# Reshaping a nanobody against acetylglutamate kinase

The target was acetylglutamate kinase from Gammaproteobacteria.

Target sequence: MPVKKKDGLRVTPADQIGIITGALAGTANKTLLAWAKKHHIAAVGLFLGDGDSVKVTQLDEALGHVGLTQPGSPKLINMLLENGFLPVVSSIGVTDDGQLMNVNADQAATALAATLGPI

Starting nanobody, numbered sequentially along the chain: QLQLQESGPGLVKPSETLSLTCTVSGGSVMSPFSATGWIRQPPGKGLEWIGHINYNGTPHYNPSLENRVTISVDTSKNQFSLKLSSVTAADTAVYYCAREFPFIIDGGLYLFFYRGQGTLVTVSS

Co-folded model of the target and the binder:
Amino acid sequence: MPVKKKDGLRVTPADQIGIITGALAGTANKTLLAWAKKHHIAAVGLFLGDGDSVKVTQLDEALGHVGLTQPGSPKLINMLLENGFLPVVSSIGVTDDGQLMNVNADQAATALAATLGPI
Amino acid sequence: QLQLQESGPGLVKPSETLSLTCTVSGGSVMSPFSATGWIRQPPGKGLEWIGHINYNGTPHYNPSLENRVTISVDTSKNQFSLKLSSVTAADTAVYYCAREFPFIIDGGLYLFFYRGQGTLVTVSS
Repeated sequence: MPVKKKDGLRVTPADQIGIITGALAGTANKTLLAWAKKHHIAAVGLFLGDGDSVKVTQLDEALGHVGLTQPGSPKLINMLLENGFLPVVSSIGVTDDGQLMNVNADQAATALAATLGPI
Repeated sequence: QLQLQESGPGLVKPSETLSLTCTVSGGSVMSPFSATGWIRQPPGKGLEWIGHINYNGTPHYNPSLENRVTISVDTSKNQFSLKLSSVTAADTAVYYCAREFPFIIDGGLYLFFYRGQGTLVTVSS
């Protein structure tokens, strides 16, 4: 899958977000879950929109479906962690109006940390 | 909901042992994939990781402190503790107990920390 960049930033065109979501949140994520199951690790696959865990808005129209992150609701991930599950998260988010967005993994991690509490 | 509360003396004399306890409520002190540990913030400085003990019982300590640090867990009281021996004025800090949970993002390992409100410990004559 070709990755386009503009001024050093990743660009995710509207016709590619579906393919990227399938690769990251589908194949890659479920491959990790399959290995977790084989090794008796209680893992759960998520994307950023599950439980409203990370708020996502479009970063820049010129970048297409690339998301800007803000803290969301901690409820779902807290319940999973407190019950001994390992969250396996794809860095795909969704806007309030239902648009899928590609998110930088380190930015997703930062937003999840802020969602779950100040450190 | 998980809550962490530090307790212990706020004043410790030089060369003595700093001893703190963290009481966990709303969750277990030990759970799969988790760790329990301590961080501190000296006045005017950033956070410094002290160490933790994994759910399998294995401790890991900051190499700069490892000769002086012991972290232990008491599952019967749902508590964990810090002992820091041979303290000096440099050990004056706000001490936080913390629970650490892993999560995977796109194949990368990340840690989330739940922490208490902190307690100031002053090392002074």

All structures and binding effects here are computed predictions, not experimental findings.

## Round 1: I104T and F113M

I104T with F113M seemed to leave predicted affinity intact. In the binder's CDR3 loop, Thr104 lost isoleucine's contact with target Val88 but kept the backbone hydrogen bonds to target Pro87 and Val89, which need no particular side chain. Met113 gave up phenylalanine's contact with target Ile119. The starting design remained the baseline.

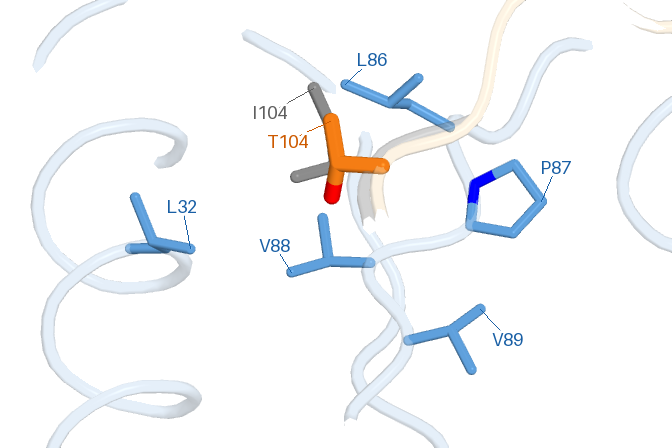
I104T beside target Val88 and Val89, with the old side chain gray, the new one orange and target residues blue. Here and below, any dashes link polar atoms that lie close in one sampled model; the discussion ignores those that don't recur across predictions.

## Round 2: I105Y and F112I

With I105Y and F112I, the nanobody was predicted to bind much as before. In CDR3, the larger Tyr105 reached target Leu48, Val89 and Ser91 and hydrogen-bonded to the backbone of target Ala105. Ile112 kept target Leu116 but lost Ala113, Gly117 and Ile119, and binder Tyr110 also lost its contacts. Gains and losses may have cancelled, and neither substitution was kept.

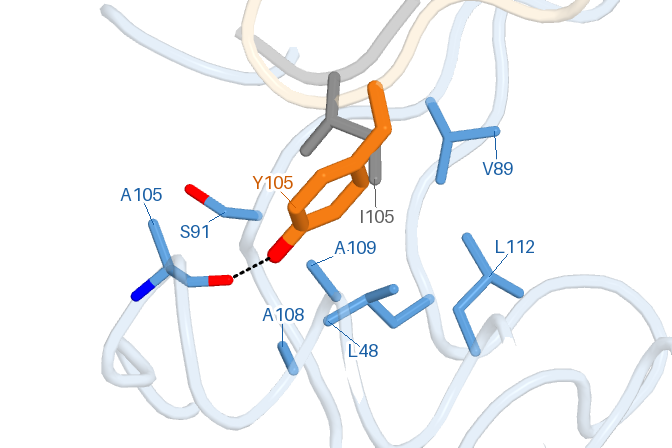
I105Y with target Leu48, Val89, Ser91 and Ala105.

## Round 3: P102A, I105L and D106S

The modelled interaction of the P102A, I105L and D106S variant lost strength against the baseline. Originally, binder Pro102 rested on target Leu86, Ile105 lay against a target helix, and Asp106 hydrogen-bonded to target Ser91. The variant could not be placed reliably, so its contacts offered no explanation. It was dropped.

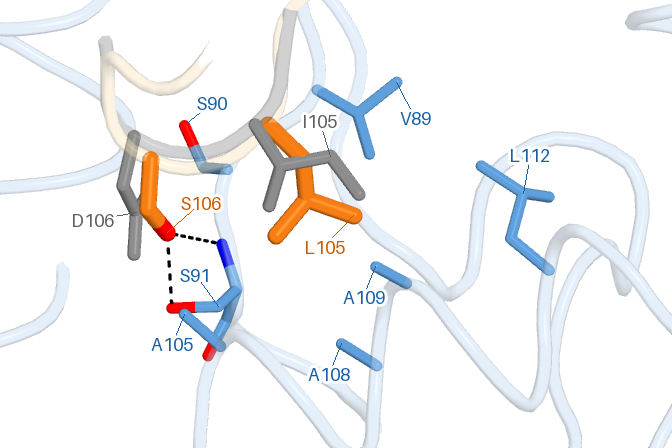
I105L and D106S with target Val89, Ser91, Ala109 and Leu112.

## Round 4: F103R and F113Y

If tested, F103R with F113Y would be expected to come out far behind the baseline. Binder Phe103 had nestled against target Pro87 and Leu112, and Phe113 against target Ile119. No dependable pose emerged, but putting a charged arginine into that greasy patch is a plausible cause. Both substitutions were discarded.

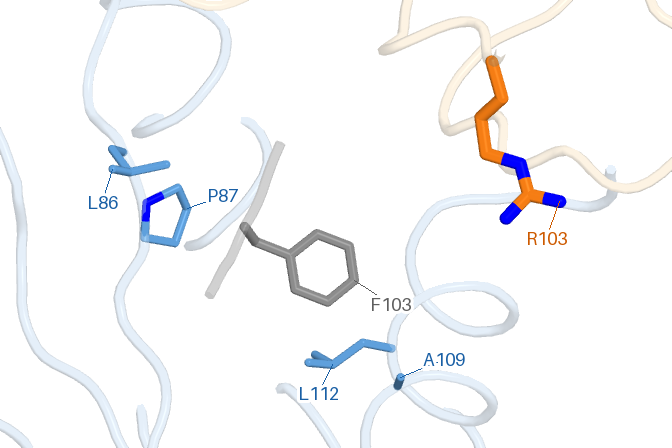
F103R, laid onto the baseline's pose, with target Leu86, Pro87, Ala109 and Leu112.

## Round 5: S31I and G108R

S31I with G108R appeared to enhance predicted affinity. In CDR1, Ser31 had only grazed target Leu81, whereas Ile31 leaned on target Glu82. In CDR3, Gly108 had no lasting partner, whereas Arg108 formed a salt bridge with the target's Asp106. Both nearly idle positions had found work, and either could account for the gain. This became the baseline.

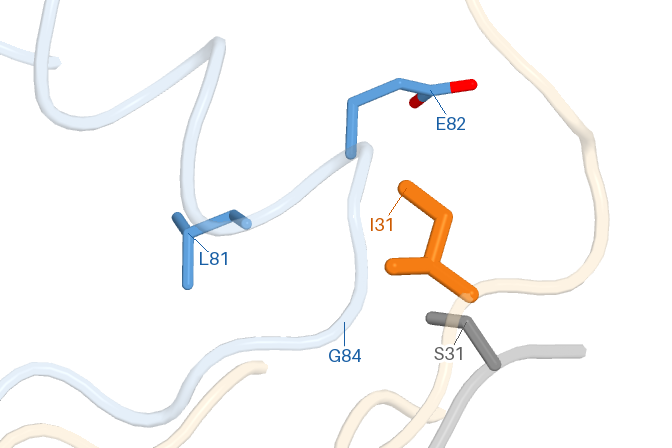
S31I with target Leu81, Glu82 and Gly84.

## Round 6: F33S and Y110F

With F33S and Y110F, the binder was expected to hold the target about as well as before. Serine gave up the contacts of CDR1's Phe33 with target Ile41, Gly84, Phe85 and Leu86. Phe110 still touched target Ala109 but lacked the hydroxyl that had bonded to target Asp106. New contacts elsewhere, including a hydrogen bond from binder Leu2's backbone to target Glu82, may have compensated. The baseline stood.

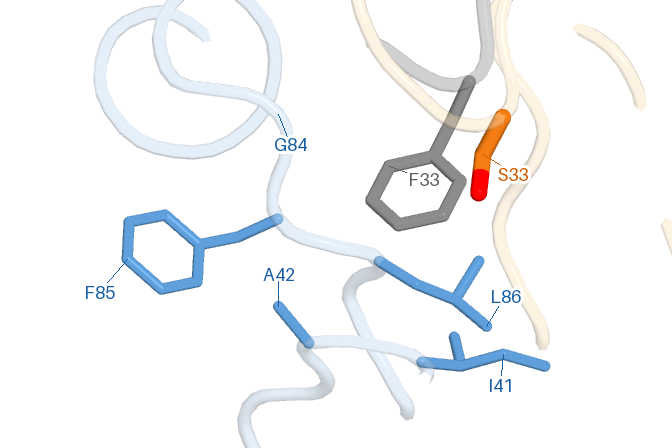
F33S with target Ile41, Gly84, Phe85 and Leu86.

## Round 7: I105W and D106T

The I105W and D106T variant made a weaker predicted interaction than the baseline. Binder Ile105 had touched target Ala109 and Leu112, and tryptophan spread further, to Leu48 and Val89 through Ser91 among others. Thr106 kept the backbone pairing with target Val89 but lost aspartate's hydrogen bonds to target Ser91. The broader packing apparently could not offset this and losses at binder Phe33 and Tyr110. The pair was dropped.

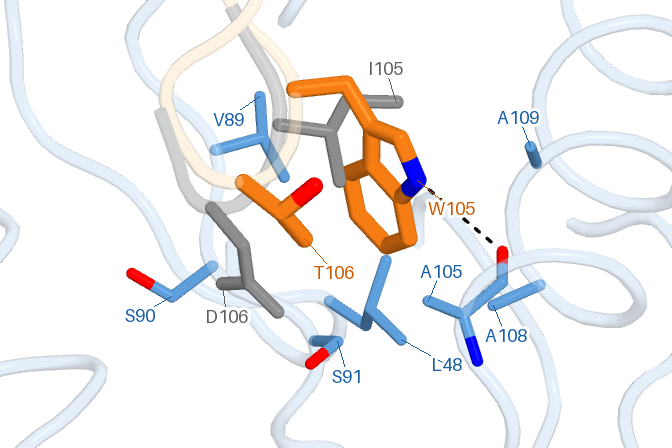
I105W and D106T with target Leu48, Val89, Ser91 and Ala105.

## Round 8: S28F, I105L and D106Y

In a test, S28F, I105L and D106Y together would be expected to trail the baseline. In CDR1, Phe28 lost the backbone hydrogen bond to target Glu82. Leu105 traded target Leu112 for Val89 and Ala108. Tyr106 reached target Leu24 and Ala105 but abandoned Ser91, again suggesting that extra packing was a poor exchange for those polar bonds. None was kept.

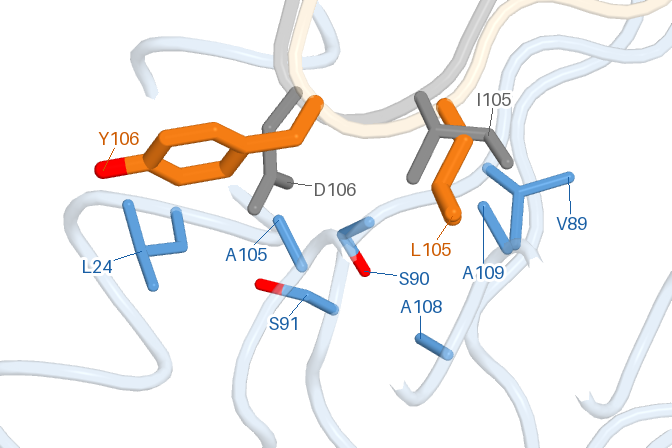
I105L and D106Y with target Leu24, Val89, Ser91 and Ala105.

## Round 9: P102W, I104L and I105F

P102W, I104L and I105F seemed to diminish predicted affinity sharply. In the baseline, binder Pro102 and Ile104 followed the target strand from Leu86 to Val89, while Ile105 faced the nearby helix. Added bulk and the loss of proline's rigidity may have disturbed that fit, though there was no trustworthy pose to confirm it. The baseline was unchanged.

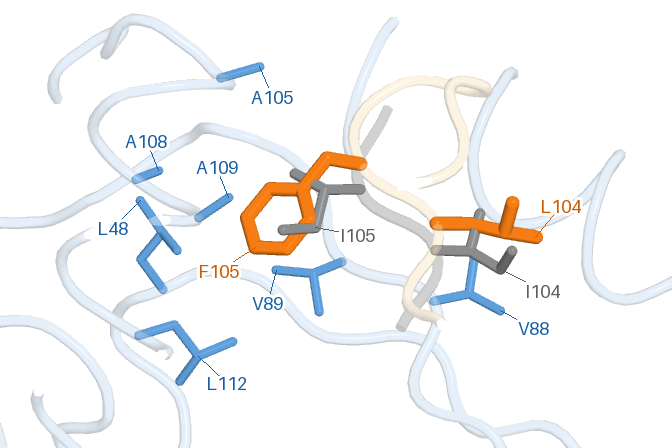
I105F and I104L with target Leu48, Val88, Val89 and Leu112.

## Round 10: F103Y and Y114N

With F103Y and Y114N, modelled binding stayed about the same. Tyr103 retained target Pro87, Leu112 and Leu116 while losing Ile77 and Leu81, so the patch seemed to accept an uncharged ring bearing a hydroxyl. Asn114 gave up tyrosine's contact with target Ile119 and only brushed Glu82. Neither was carried forward.

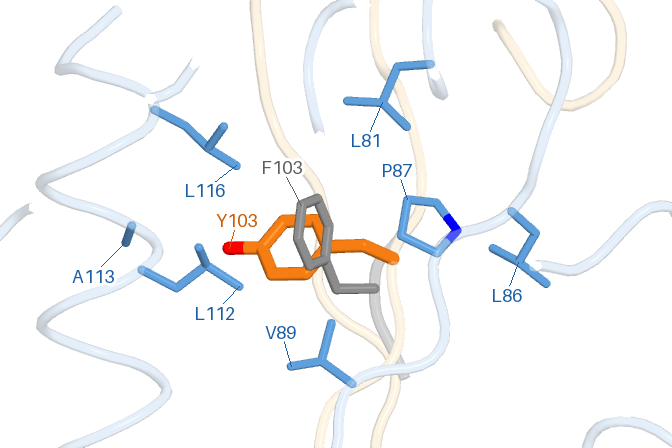
F103Y with target Leu81, Pro87, Leu112 and Leu116.

## Round 11: G107A and Y114D

The computed interaction of the G107A and Y114D variant lost a great deal of strength. Binder Gly107 had skimmed target Leu32, and Tyr114 had rested on target Ile119. The variant's placement was too uncertain to show why it suffered. The loop may need glycine's flexibility, or position 114 may tolerate neutral asparagine but not a negative charge. Both were discarded.

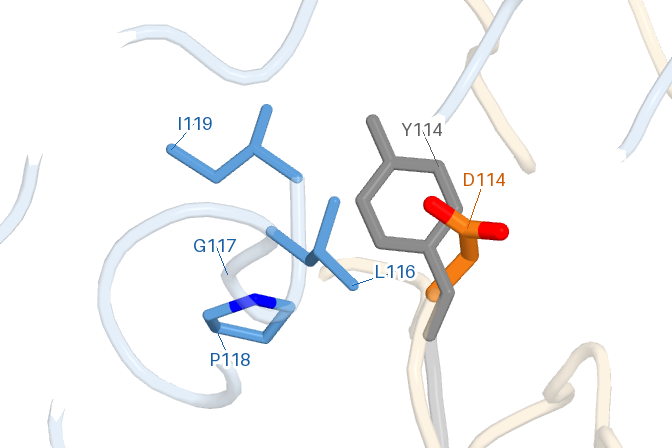
Y114D, laid onto the baseline's pose, with target Leu116, Gly117, Pro118 and Ile119.

## Round 12: F103L and I104M

If tested, F103L with I104M would be expected to finish level with the baseline. The smaller Leu103 kept only target Pro87 from phenylalanine's patch. Met104 preserved the backbone pairing and the contact with target Val88, and also reached target Leu32. Both positions seemed open to other hydrophobic shapes, but the baseline stayed.

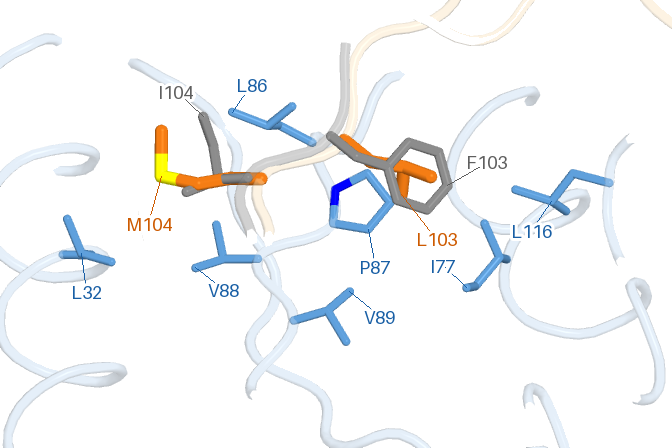
I104M and F103L with target Leu32, Pro87, Val88 and Val89.

## Round 13: F101Y and F103I

F101Y with F103I seemed to raise predicted affinity. In CDR3, Tyr101 kept the ring contact with target Leu81 and added a hydrogen bond to neighboring Glu82, suiting a spot where nonpolar and charged surfaces meet. Ile103 held target Leu81, Pro87 and Leu112 but lost Ile77 and Leu116, while binder Ile104 gained target Leu86. Neither substitution was tried alone, and both entered the baseline.

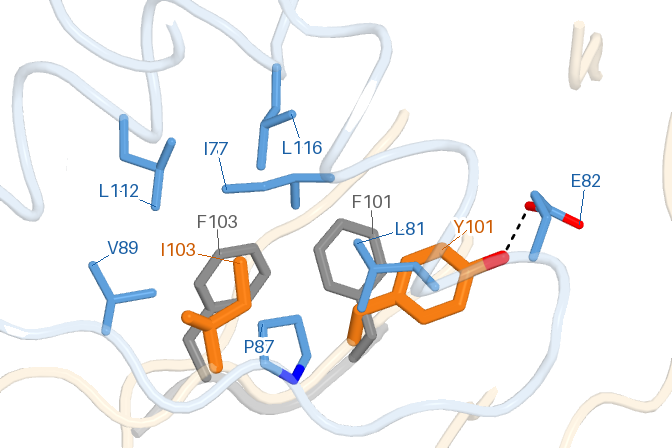
F103I and F101Y with target Leu81, Glu82, Pro87 and Leu112.

## Round 14: Y55D, F112Y and F113E

With Y55D, F112Y and F113E, the nanobody was predicted to bind more avidly. Tyr112 kept target Ala113 and exchanged Leu112 and Leu116 for Ala109, hydrogen-bonding to its backbone. Glu113 just reached target Pro118, where phenylalanine had lacked a stable partner, and CDR2 position 55 made no lasting contact either way.

Other contacts shifted too, with binder Tyr101 gaining target Leu116 and binder Ile31 gaining target Leu81. The new hydroxyl is an appealing explanation, but its effect was not isolated. All three substitutions joined the baseline.

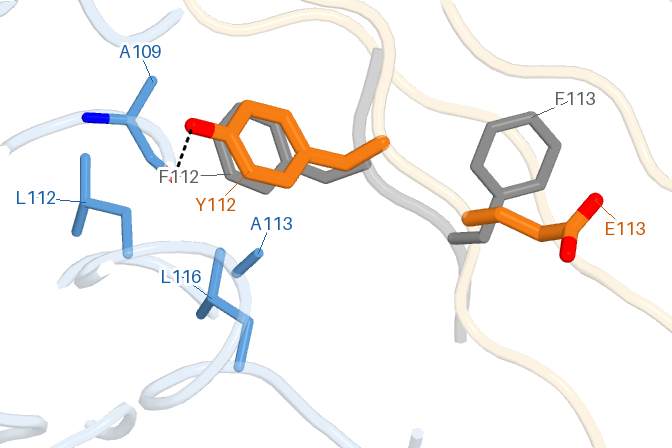
F112Y and F113E with target Ala109, Leu112, Ala113 and Leu116.

## Round 15: P32L and D106H

The predicted interaction of the P32L and D106H variant lost strength against the baseline. In CDR1, leucine loosened proline's contact with target Gly84. His106 gained target Leu24 and Ala105 and still bonded to the side chain of target Ser91, but no longer to its backbone. Aspartate's compact carboxylate may fit there better, although P32L could share the blame. Neither was kept.

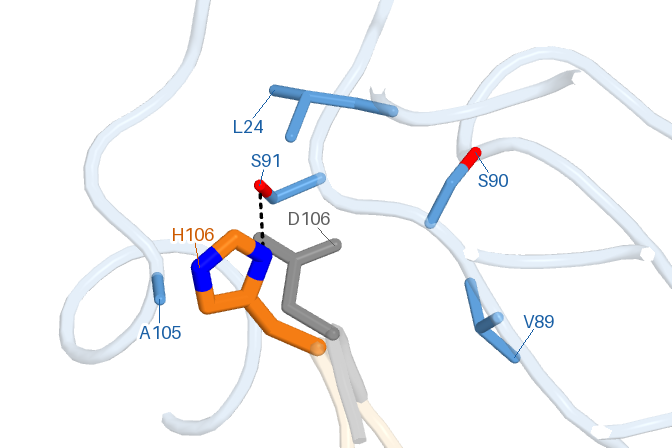
D106H with target Leu24, Val89, Ser91 and Ala105.

## The resulting design

The best design came from round 14 and carried S31I, Y55D, F101Y, F103I, G108R, F112Y and F113E. It was predicted to bind far better than the start, with moderate confidence in the modelled interface.

Final sequence: QLQLQESGPGLVKPSETLSLTCTVSGGSVMIPFSATGWIRQPPGKGLEWIGHINDNGTPHYNPSLENRVTISVDTSKNQFSLKLSSVTAADTAVYYCAREYPIIIDGRLYLYEYRGQGTLVTVSS

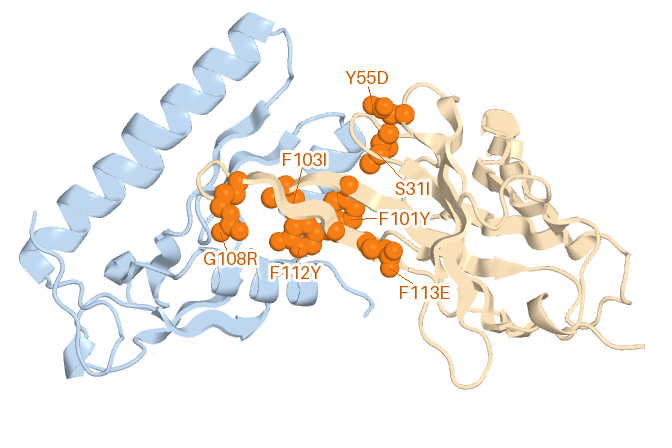
The final complex, with the target pale blue, the binder pale orange and side chains that differ from the start as orange spheres.

## What this target wants from a binder

The predictions favored a CDR3 that paired with the target's strand, joining the backbone of binder positions 104 and 106 to target Pro87 and Val89. Around that pairing, they favored hydrophobic side chains: Pro102 on target Leu86, Ile103 on target Pro87, Ile104 on target Val88 and Ile105 on target Ala109. Positions 103 and 104 accepted several uncharged alternatives, while no variant with a larger residue at 105 improved on its baseline.

Polar contacts completed the fit. Every variant replacing binder Asp106, the partner of target Ser91, fared worse, though always alongside other substitutions. The favored combinations put arginine at 108 opposite target Asp106, tyrosine at 101 beside target Leu81, and tyrosine at 112 against the backbone of target Ala109. In CDR1 they placed Ile31 on target Leu81 and Glu82, whereas Phe33 appeared replaceable despite its broad contact.

The predictions argued against the combinations that put a charge at binder position 103, crowded positions 102 to 105, or replaced Gly107 while making 114 acidic. Overall, they favored preserving the strand pairing and the bonds to target Ser91, then adding well-matched contacts around them.